# Fitting a helical minibinder to a PIN-family toxin

The site on this target, a putative bacterial toxin-antitoxin system toxin component of the PIN family, mixes oily side chains with acidic ones. A binder has to cover the nonpolar surface without burying unpartnered charges, whether its own or the target's.

Target sequence: MLKVVLDTNIIVSAVAFGRLPANILERAVEGEFINVTSDFILQEVETVLVKKFRWSIQDAQDVITLLLGFSELVKPQVQIVALDYPPDNHILECAIAGKADLIVTGDKKHLLPLKQYEGIRILSVGAFLDWINTVR

Starting 68-residue binder: MSEFSPETQARNKARLRRRLAARFERRMARLAARGRSLTPRQKYAYVVARYGSKPPEYRRAIERLLGL

Here is the predicted structure of the unmutated complex.
């Protein structure tokens, strides 16, 4: 089963705006791939929804509950210092700990330019959807 | 209306919940065809997707019914 890490902003975009990122969450619920996540990512999602989007704590926690219903939660044990932006290193830590096949991100500055990290491919939303629709 | 407006966000949240609930229902149907069911955690996520706009007491009653 394909294992995929979704960057915090992919999840936030899905929840706050819908569009293509919401389709990714739907596919994870259907079981087309395993969403791999971490406490760091879940806490970031909650923080962004509450602080930036002004959601109630309960509504943000409902999102966390939904995510846990179709995600594998991992606890990274190793610090990665590959990028000079610590939140993106935590995405890599999650992917390594979960033995993920893919990372999906919109980060054109730090994550996407890597193209891969230790055999883990790093894709945009559009590239991921094209890939999963083609490979089946 | 802007993408960040409270009204737009409320609409998008409700739409996502409905879309995810429908996907859980499709997955339940496929599992039932094989004599299987969602795990307790998946059932709870489905309840939150389907009924998450309900008062907390109602949601807690559903949790008790599902054995969570």
């Amino acid at each position: 089963m394909l294992k995929v890490v979704l960057d915090t902003n992919i999840i936030v975009s899905a929840v706050a705006f819908g569009r293509l990122p919401a389709n990714i969450l739907e596919r994870a619920v259907e079981g087309e791939f395993i969403n791999v996540t971490s406490d760091f990512i879940l806490q970031e999602v909650e923080t962004v929804l509450v602080k930036k989007f002004r959601w109630s704590i309960q509504d943000a926690q409902d999102v966390i509950t939904l995510l846990l219903g179709f995600s594998e939660l991992v606890k990274p044990q190793v610090q990665i210092v590959a990028l000079d932006y610590p939140p993106d290193n935590h995405i890599l830590e999650c992917a390594i700990a979960g033995k993920a096949d893919l990372i999906v991100t919109g980060d054109k500055k730090h994550l996407l330019p890597l193209k891969q990290y230790e055999g883990i491919r790093i894709l945009s939303v559009g590239a991921f959807l094209d890939w999963i629709n083609t490979v089946r | 209306m802007s993408e960040f407006s409270p009204e737009t966000q409320a609409r998008n949240k409700a739409r996502l919940r409905r879309r995810l609930a429908a996907r859980f229902e499709r997955r339940m149907a496929r599992l039932a065809a094989r004599g299987r069911s969602l795990t307790p955690r998946q059932k709870y996520a489905y309840v939150v997707a389907r009924y998450g706009s309900k008062p907390p007491e109602y949601r807690r009653a559903i949790e008790r019914l599902l054995g969570l």

Helix 1 of the binder runs from the target's Phe53 and Trp55, past Val15 and Leu25, to Val29, where nearby binder arginines meet the target's Glu26 and Glu30. Helix 2 lies against the target's Asp62, Thr65, Leu66 and Leu68.

All structures and binding effects here are computational predictions, with no experimental measurement behind them. Each variant carries mutations in the binder and is compared with the parent, the best design up to that point.

## 1. Lys13Leu

With Lys13Leu, the binder is predicted to bind far more tightly. In helix 1, the lysine lies against the target's Trp55 and forms a salt bridge with its Asp59. Leucine keeps only the tryptophan contact, and the binder's N-terminal loop loses some contact too. A nonpolar side chain apparently suits this spot well enough to outweigh the ion pair. This variant becomes the parent.

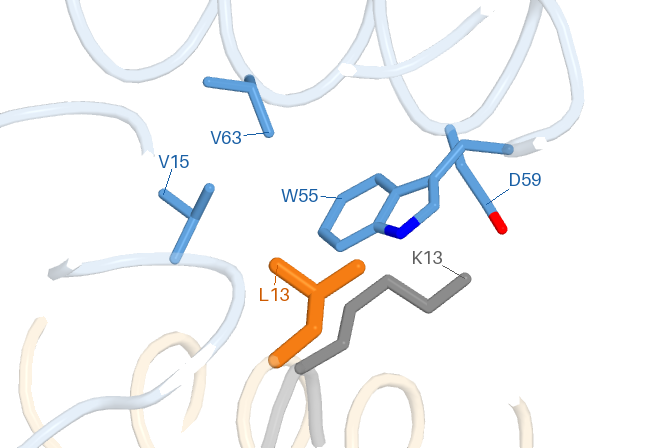
Lys13Leu with target Val15, Trp55, Asp59 and Val63, showing the old side chain in gray, the new one in orange and target residues in blue. Dashes in these pictures mark polar contacts in a single prediction; the text follows the consensus of the predictions, so the two can differ.

## 2. Gln9Met and Arg23Gln

Gln9Met with Arg23Gln underperforms in silico by a wide margin. Both sit in helix 1. Methionine touches the target's Phe53 and Trp55 but loses the glutamine's hydrogen bond to Trp55. Gln23 replaces a salt bridge to target Glu26 with hydrogen bonds to Glu26 and Glu30. The two effects cannot be separated here, and the parent stays.

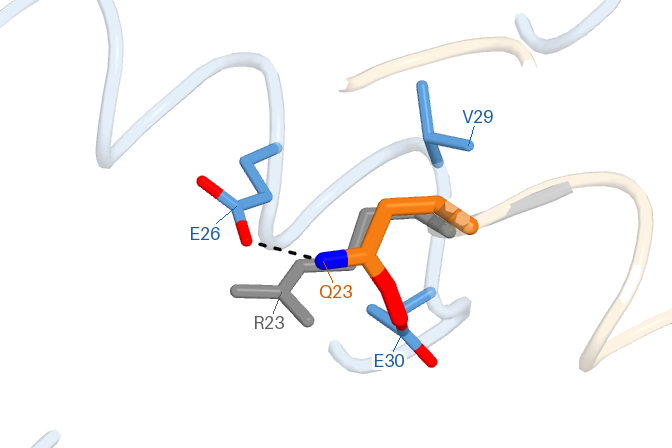
Arg23Gln beside target Glu26, Val29 and Glu30.

## 3. Glu3Asp and Arg41Tyr

Much weaker binding is predicted for Glu3Asp plus Arg41Tyr. In the N-terminal loop, Glu3 only grazes the target's Phe17, whereas Asp3 forms a salt bridge with the target's Arg19. In helix 2, tyrosine rests on target Leu68 as the arginine does. These contacts do not explain the loss, and neither mutation is kept.

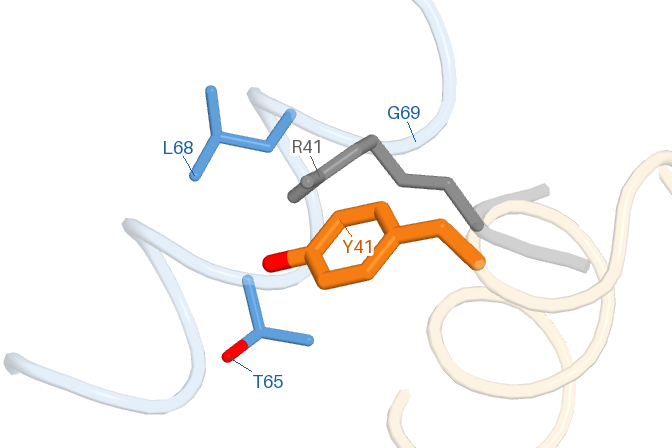
Arg41Tyr near target Thr65, Leu68 and Gly69.

## 4. Gln9Val and Arg30Tyr

The variant carrying Gln9Val and Arg30Tyr is predicted to bind far more weakly. Valine touches the target's Trp55 without hydrogen bonding to it and no longer reaches Phe53. Tyr30, late in helix 1, gives up the arginine's salt bridge and backbone hydrogen bond with target Glu30. Binder Arg27 also loses its hydrogen bond to the backbone of target Val29. Any of these polar losses could contribute, and the parent is unchanged.

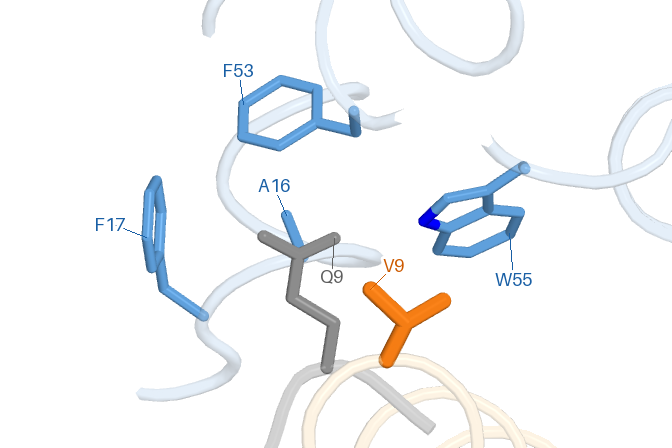
Gln9Val among target Ala16, Phe17, Phe53 and Trp55.

## 5. Arg30Lys and Ala49Ile

Together, Arg30Lys and Ala49Ile strongly underperform in silico. Lysine keeps the positive charge but hardly reaches the target's Glu30, losing both arginine interactions. In helix 2, isoleucine makes fuller contact with target Leu66 than alanine does, while neighboring binder Val48 loses that contact. The added bulk may displace the helix, though the lysine could equally be responsible. Both are dropped.

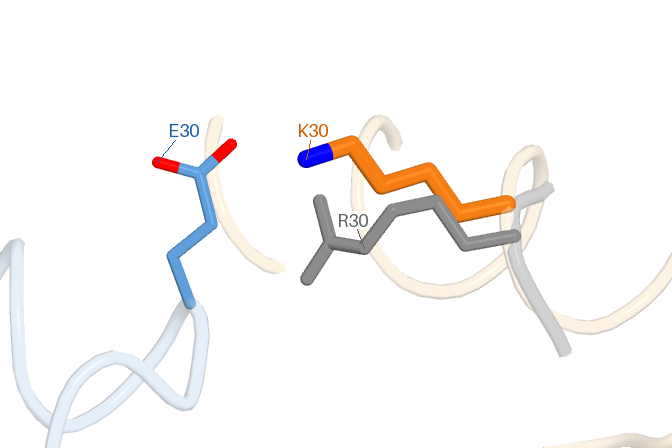
Arg30Lys next to target Glu30.

## 6. Leu13Lys and Val48Arg

Combining Leu13Lys with Val48Arg gives a binder predicted to bind much more weakly, with no reliable placement on the target. The first mutation reverses the gain of variant 1. The second puts a long, charged side chain where valine fits against the target's Asp62, Thr65 and Leu66. Crowding there may add to the known cost of Lys13. The parent stands.

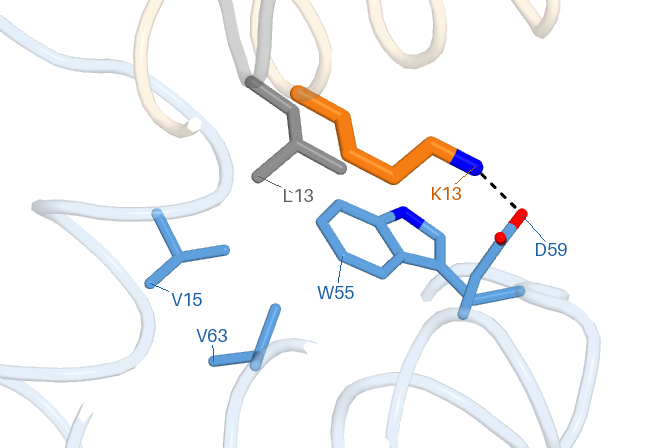
Leu13Lys with target Val15, Trp55, Asp59 and Val63.

## 7. Gln42Arg and Val48Gly

Gln42Arg and Val48Gly, both in helix 2, underperform badly in silico, and the binding mode becomes uncertain. The parent's Gln42 only brushes the target's Gly69, while Val48 lies directly on the target's helix. Glycine removes that side chain altogether and tends to destabilize helices, a plausible cause that this pair does not isolate. Neither is carried forward.

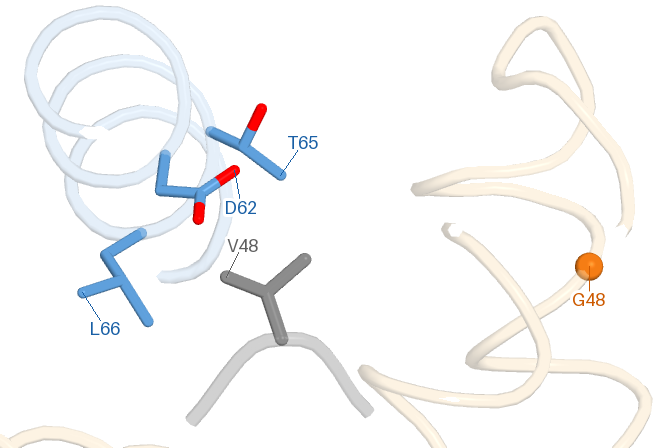
Val48Gly, with the variant laid onto the parent's pose, beside target Asp62, Thr65 and Leu66.

## 8. Leu20Trp and Arg27Thr

The pair Leu20Trp and Arg27Thr is predicted to bind far more weakly, leaving no trustworthy model of the complex. In the parent's helix 1, Leu20 nestles against the target's Leu25 and Glu26, and Arg27 hydrogen bonds to the backbone of its Val29. Tryptophan may be too large for the first site, and threonine too short for the second. The parent is retained.

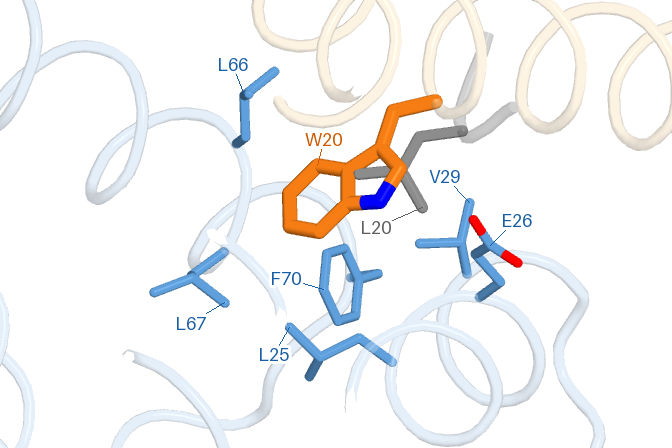
Leu20Trp among target Leu25, Glu26, Val29, Leu66, Leu67 and Phe70.

## 9. Gln9Phe and Val47Leu

Weaker binding is predicted for Gln9Phe with Val47Leu. The new ring touches the target's Ala16, Phe17 and Phe53, but the hydrogen bond to Trp55 is gone. Position 47, in helix 2, has no lasting target contact with either side chain. As with methionine and valine at position 9, nonpolar contact seems a poor substitute for the hydrogen bond, although each comes with a second mutation. The pair is discarded.

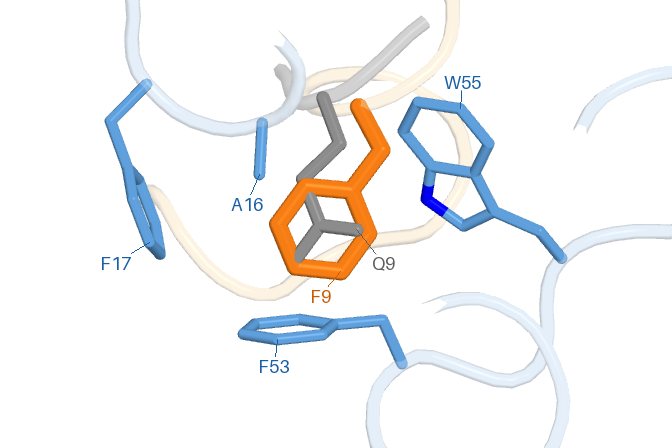
Gln9Phe among target Ala16, Phe17, Phe53 and Trp55.

## 10. Phe24Lys

On its own, Phe24Lys underperforms severely in silico, and the binder can no longer be placed with confidence. The parent's phenylalanine, in helix 1, rests on the target's Val29. Lysine probably fails to replace the ring's broad nonpolar face and brings a charge to an oily patch. Phe24 stays.

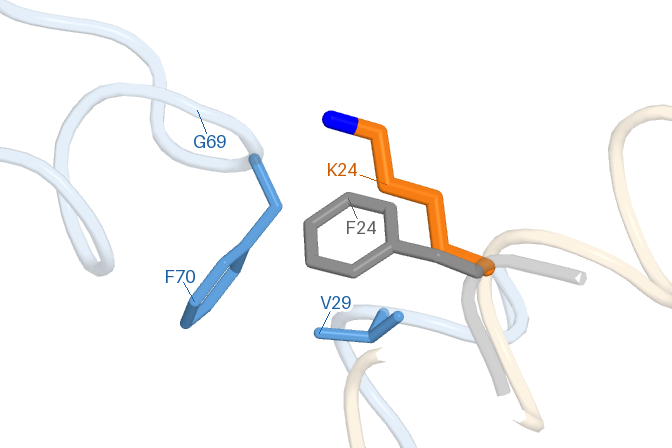
Phe24Lys near target Val29, Gly69 and Phe70.

## 11. Ala49Asp

The single mutation Ala49Asp is predicted to bind much more weakly, without a dependable pose. Alanine makes only glancing contact with the target's Leu66, yet its position matters. A carboxylate there would likely be costly to bury beside the leucine, and aspartate is also a poorer helix former. The parent keeps Ala49.

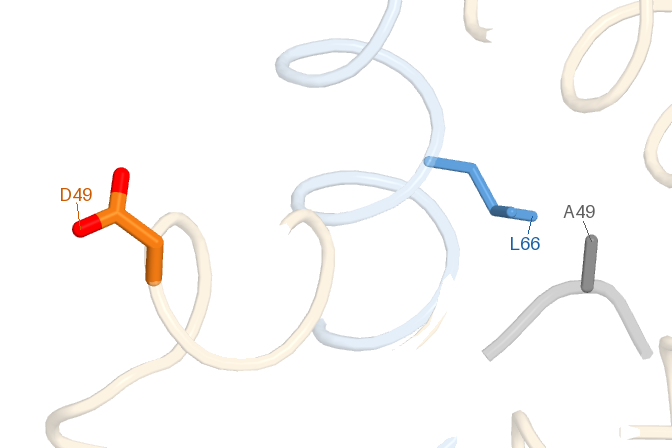
Ala49Asp, with the variant laid onto the parent's pose, next to target Leu66.

## 12. Phe24Trp and Arg41Met

Phe24Trp together with Arg41Met outperforms the parent in silico. Tryptophan keeps the contact with the target's Val29 and extends to Gly69 and Phe70. Methionine lies on target Leu68 as arginine does, but without the charge, and binder Leu20 gains contact with target Leu66. Better coverage of nonpolar surface is a reasonable explanation, though neither mutation can take sole credit. Both enter the new parent.

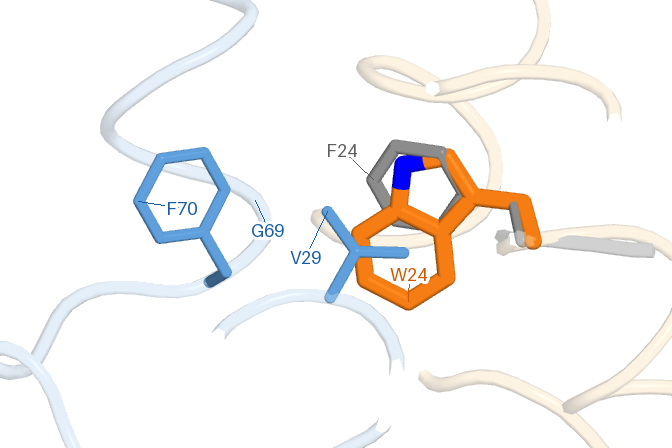
Phe24Trp near target Val29, Gly69 and Phe70.

## 13. Arg27Trp

Arg27Trp is predicted to bind far more weakly. The arginine's hydrogen bond to the backbone of target Val29 disappears, and tryptophan only skims target Gly69. Other helix 1 contacts shift, with binder Leu16 leaving target Ala22 and binder Leu20 leaving target Leu25. This suggests that Arg27 helps hold the helix in position, and it remains in the parent.

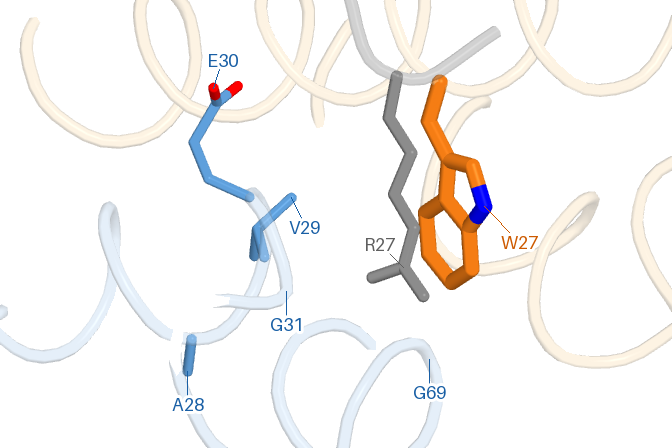
Arg27Trp near target Ala28, Val29, Glu30, Gly31 and Gly69.

## 14. Leu13Phe and Val48Ala

Tighter binding is predicted when Leu13Phe is paired with Val48Ala. Where leucine touches only the target's Trp55, phenylalanine also reaches Val15, Asp59, Val63 and Leu66. Ala48 keeps target Thr65 and Leu66 but releases Asp62, which gains a salt bridge with binder Arg59 in helix 3. Binder Ala45 now meets Leu66, while a few contacts lapse, including that of binder Trp24 with target Phe70. The ring appears to fill a hollow, and alanine may let helix 2 settle closer. This variant becomes the parent.

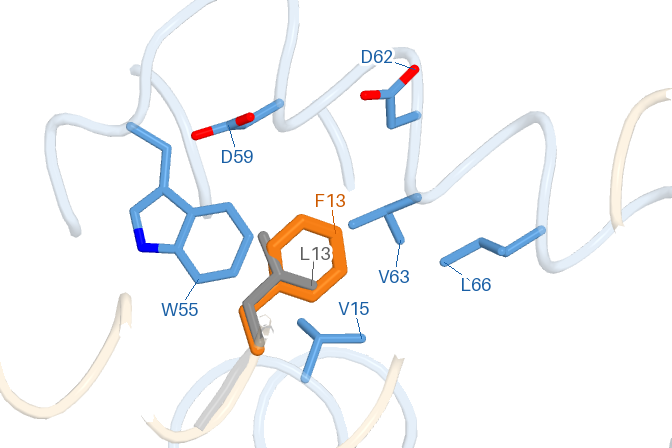
Leu13Phe among target Val15, Trp55, Asp59, Asp62, Val63 and Leu66.

## 15. Phe4Asp and Gln42Glu

Phe4Asp with Gln42Glu performs about as well as the parent in silico. In the N-terminal loop, aspartate gives up most of the ring's contact with the target's Phe17, while binder Glu3 gains a salt bridge to target Arg19. Position 42 remains at the fringe of target Gly69. Both sites seem tolerant, unless the changes offset each other. The parent is not replaced.

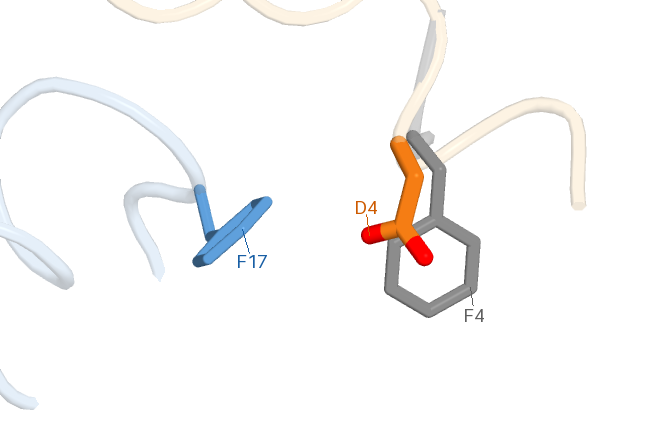
Phe4Asp next to target Phe17.

## 16. Phe13Leu and Gln42Glu

With Phe13Leu and Gln42Glu, the binder is predicted to bind more weakly. Position 13 shrinks back to touching only the target's Trp55, and new salt bridges from binder Arg17 to target Asp59 and Asp62 do not make up the difference. Glu42 again has little contact and is part of the neutral variant 15, so losing the ring is the likelier cause. The parent keeps Phe13.

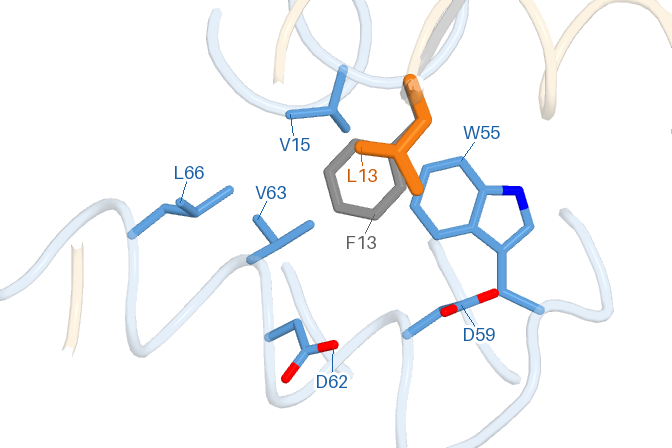
Phe13Leu among target Val15, Trp55, Asp59, Asp62, Val63 and Leu66.

## 17. Arg23Ala and Arg26Met

Predicted binding is essentially unchanged by Arg23Ala and Arg26Met in helix 1. Ala23 retains contact with the target's Val29 but loses the salt bridges to Glu26 and Glu30, and Met26 loses its link to Glu30. Binder Arg30 trades its salt bridge with Glu30 for a hydrogen bond to that residue's backbone. These ion pairs seem to add little, perhaps because water competes for them. That also points toward Gln9Met as the larger cost in variant 2. The parent stays.

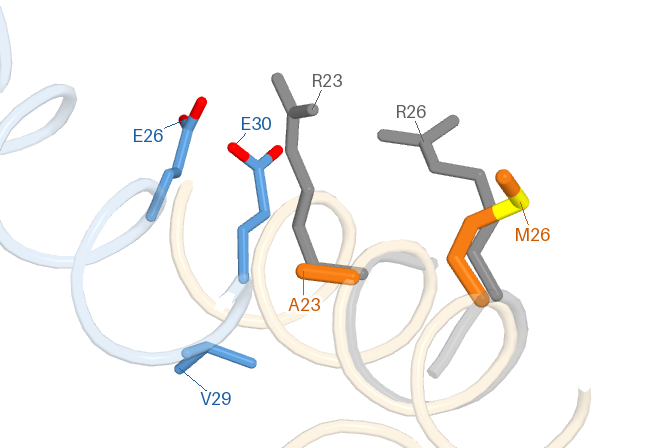
Arg23Ala and Arg26Met beside target Glu26, Val29 and Glu30.

## The resulting design

The best design overall is variant 14, which differs from the start by Lys13Phe, Phe24Trp, Arg41Met and Val48Ala. It is predicted to bind far more tightly than the starting binder, with a confidently modelled interface.

Final sequence: MSEFSPETQARNFARLRRRLAARWERRMARLAARGRSLTPMQKYAYVAARYGSKPPEYRRAIERLLGL

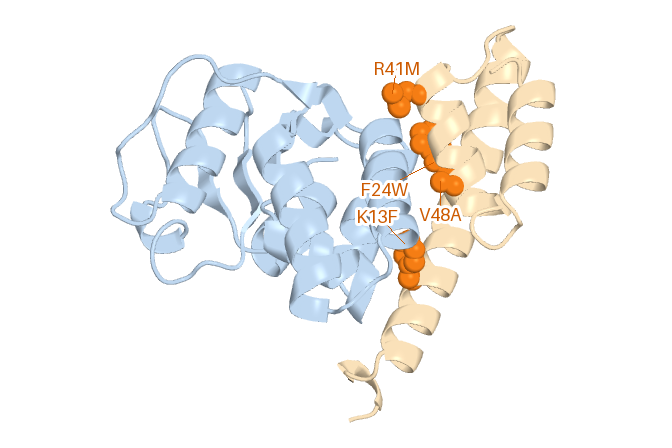
The final complex, with the target in pale blue, the binder in pale orange and side chains that differ from the start as orange spheres.

## What this target wants from a binder

The predictions favor nonpolar anchors along helix 1. Binder position 13 does best with phenylalanine, reaching between the target's Val15, Trp55, Val63 and Leu66. Position 24 favors an aromatic ring over target Val29, with tryptophan in the best design. Between them, binder Leu16 and Leu20 cover the target's Val15, Ala22 and Leu25.

On helix 2, the predictions favor small nonpolar residues facing the target's Thr65 and Leu66, with alanine at binder positions 45, 48 and 49. Methionine at 41 suits target Leu68, though it is never tested alone.

The polar contacts most worth keeping appear to be two hydrogen bonds, from binder Arg27 to the backbone of target Val29 and, less certainly, from binder Gln9 to target Trp55. Arg30 is also prudent to keep, since both variants replacing it underperform in silico. Salt bridges from binder positions 23 and 26 look dispensable, and positions 4 and 42 seem tolerant.

The predictions argue against lysine at 13 or 24, aspartate at 49 and tryptophan at 27. On the weaker evidence of paired mutations, they also disfavor nonpolar residues at 9, tryptophan at 20, isoleucine at 49, and glycine or arginine at 48.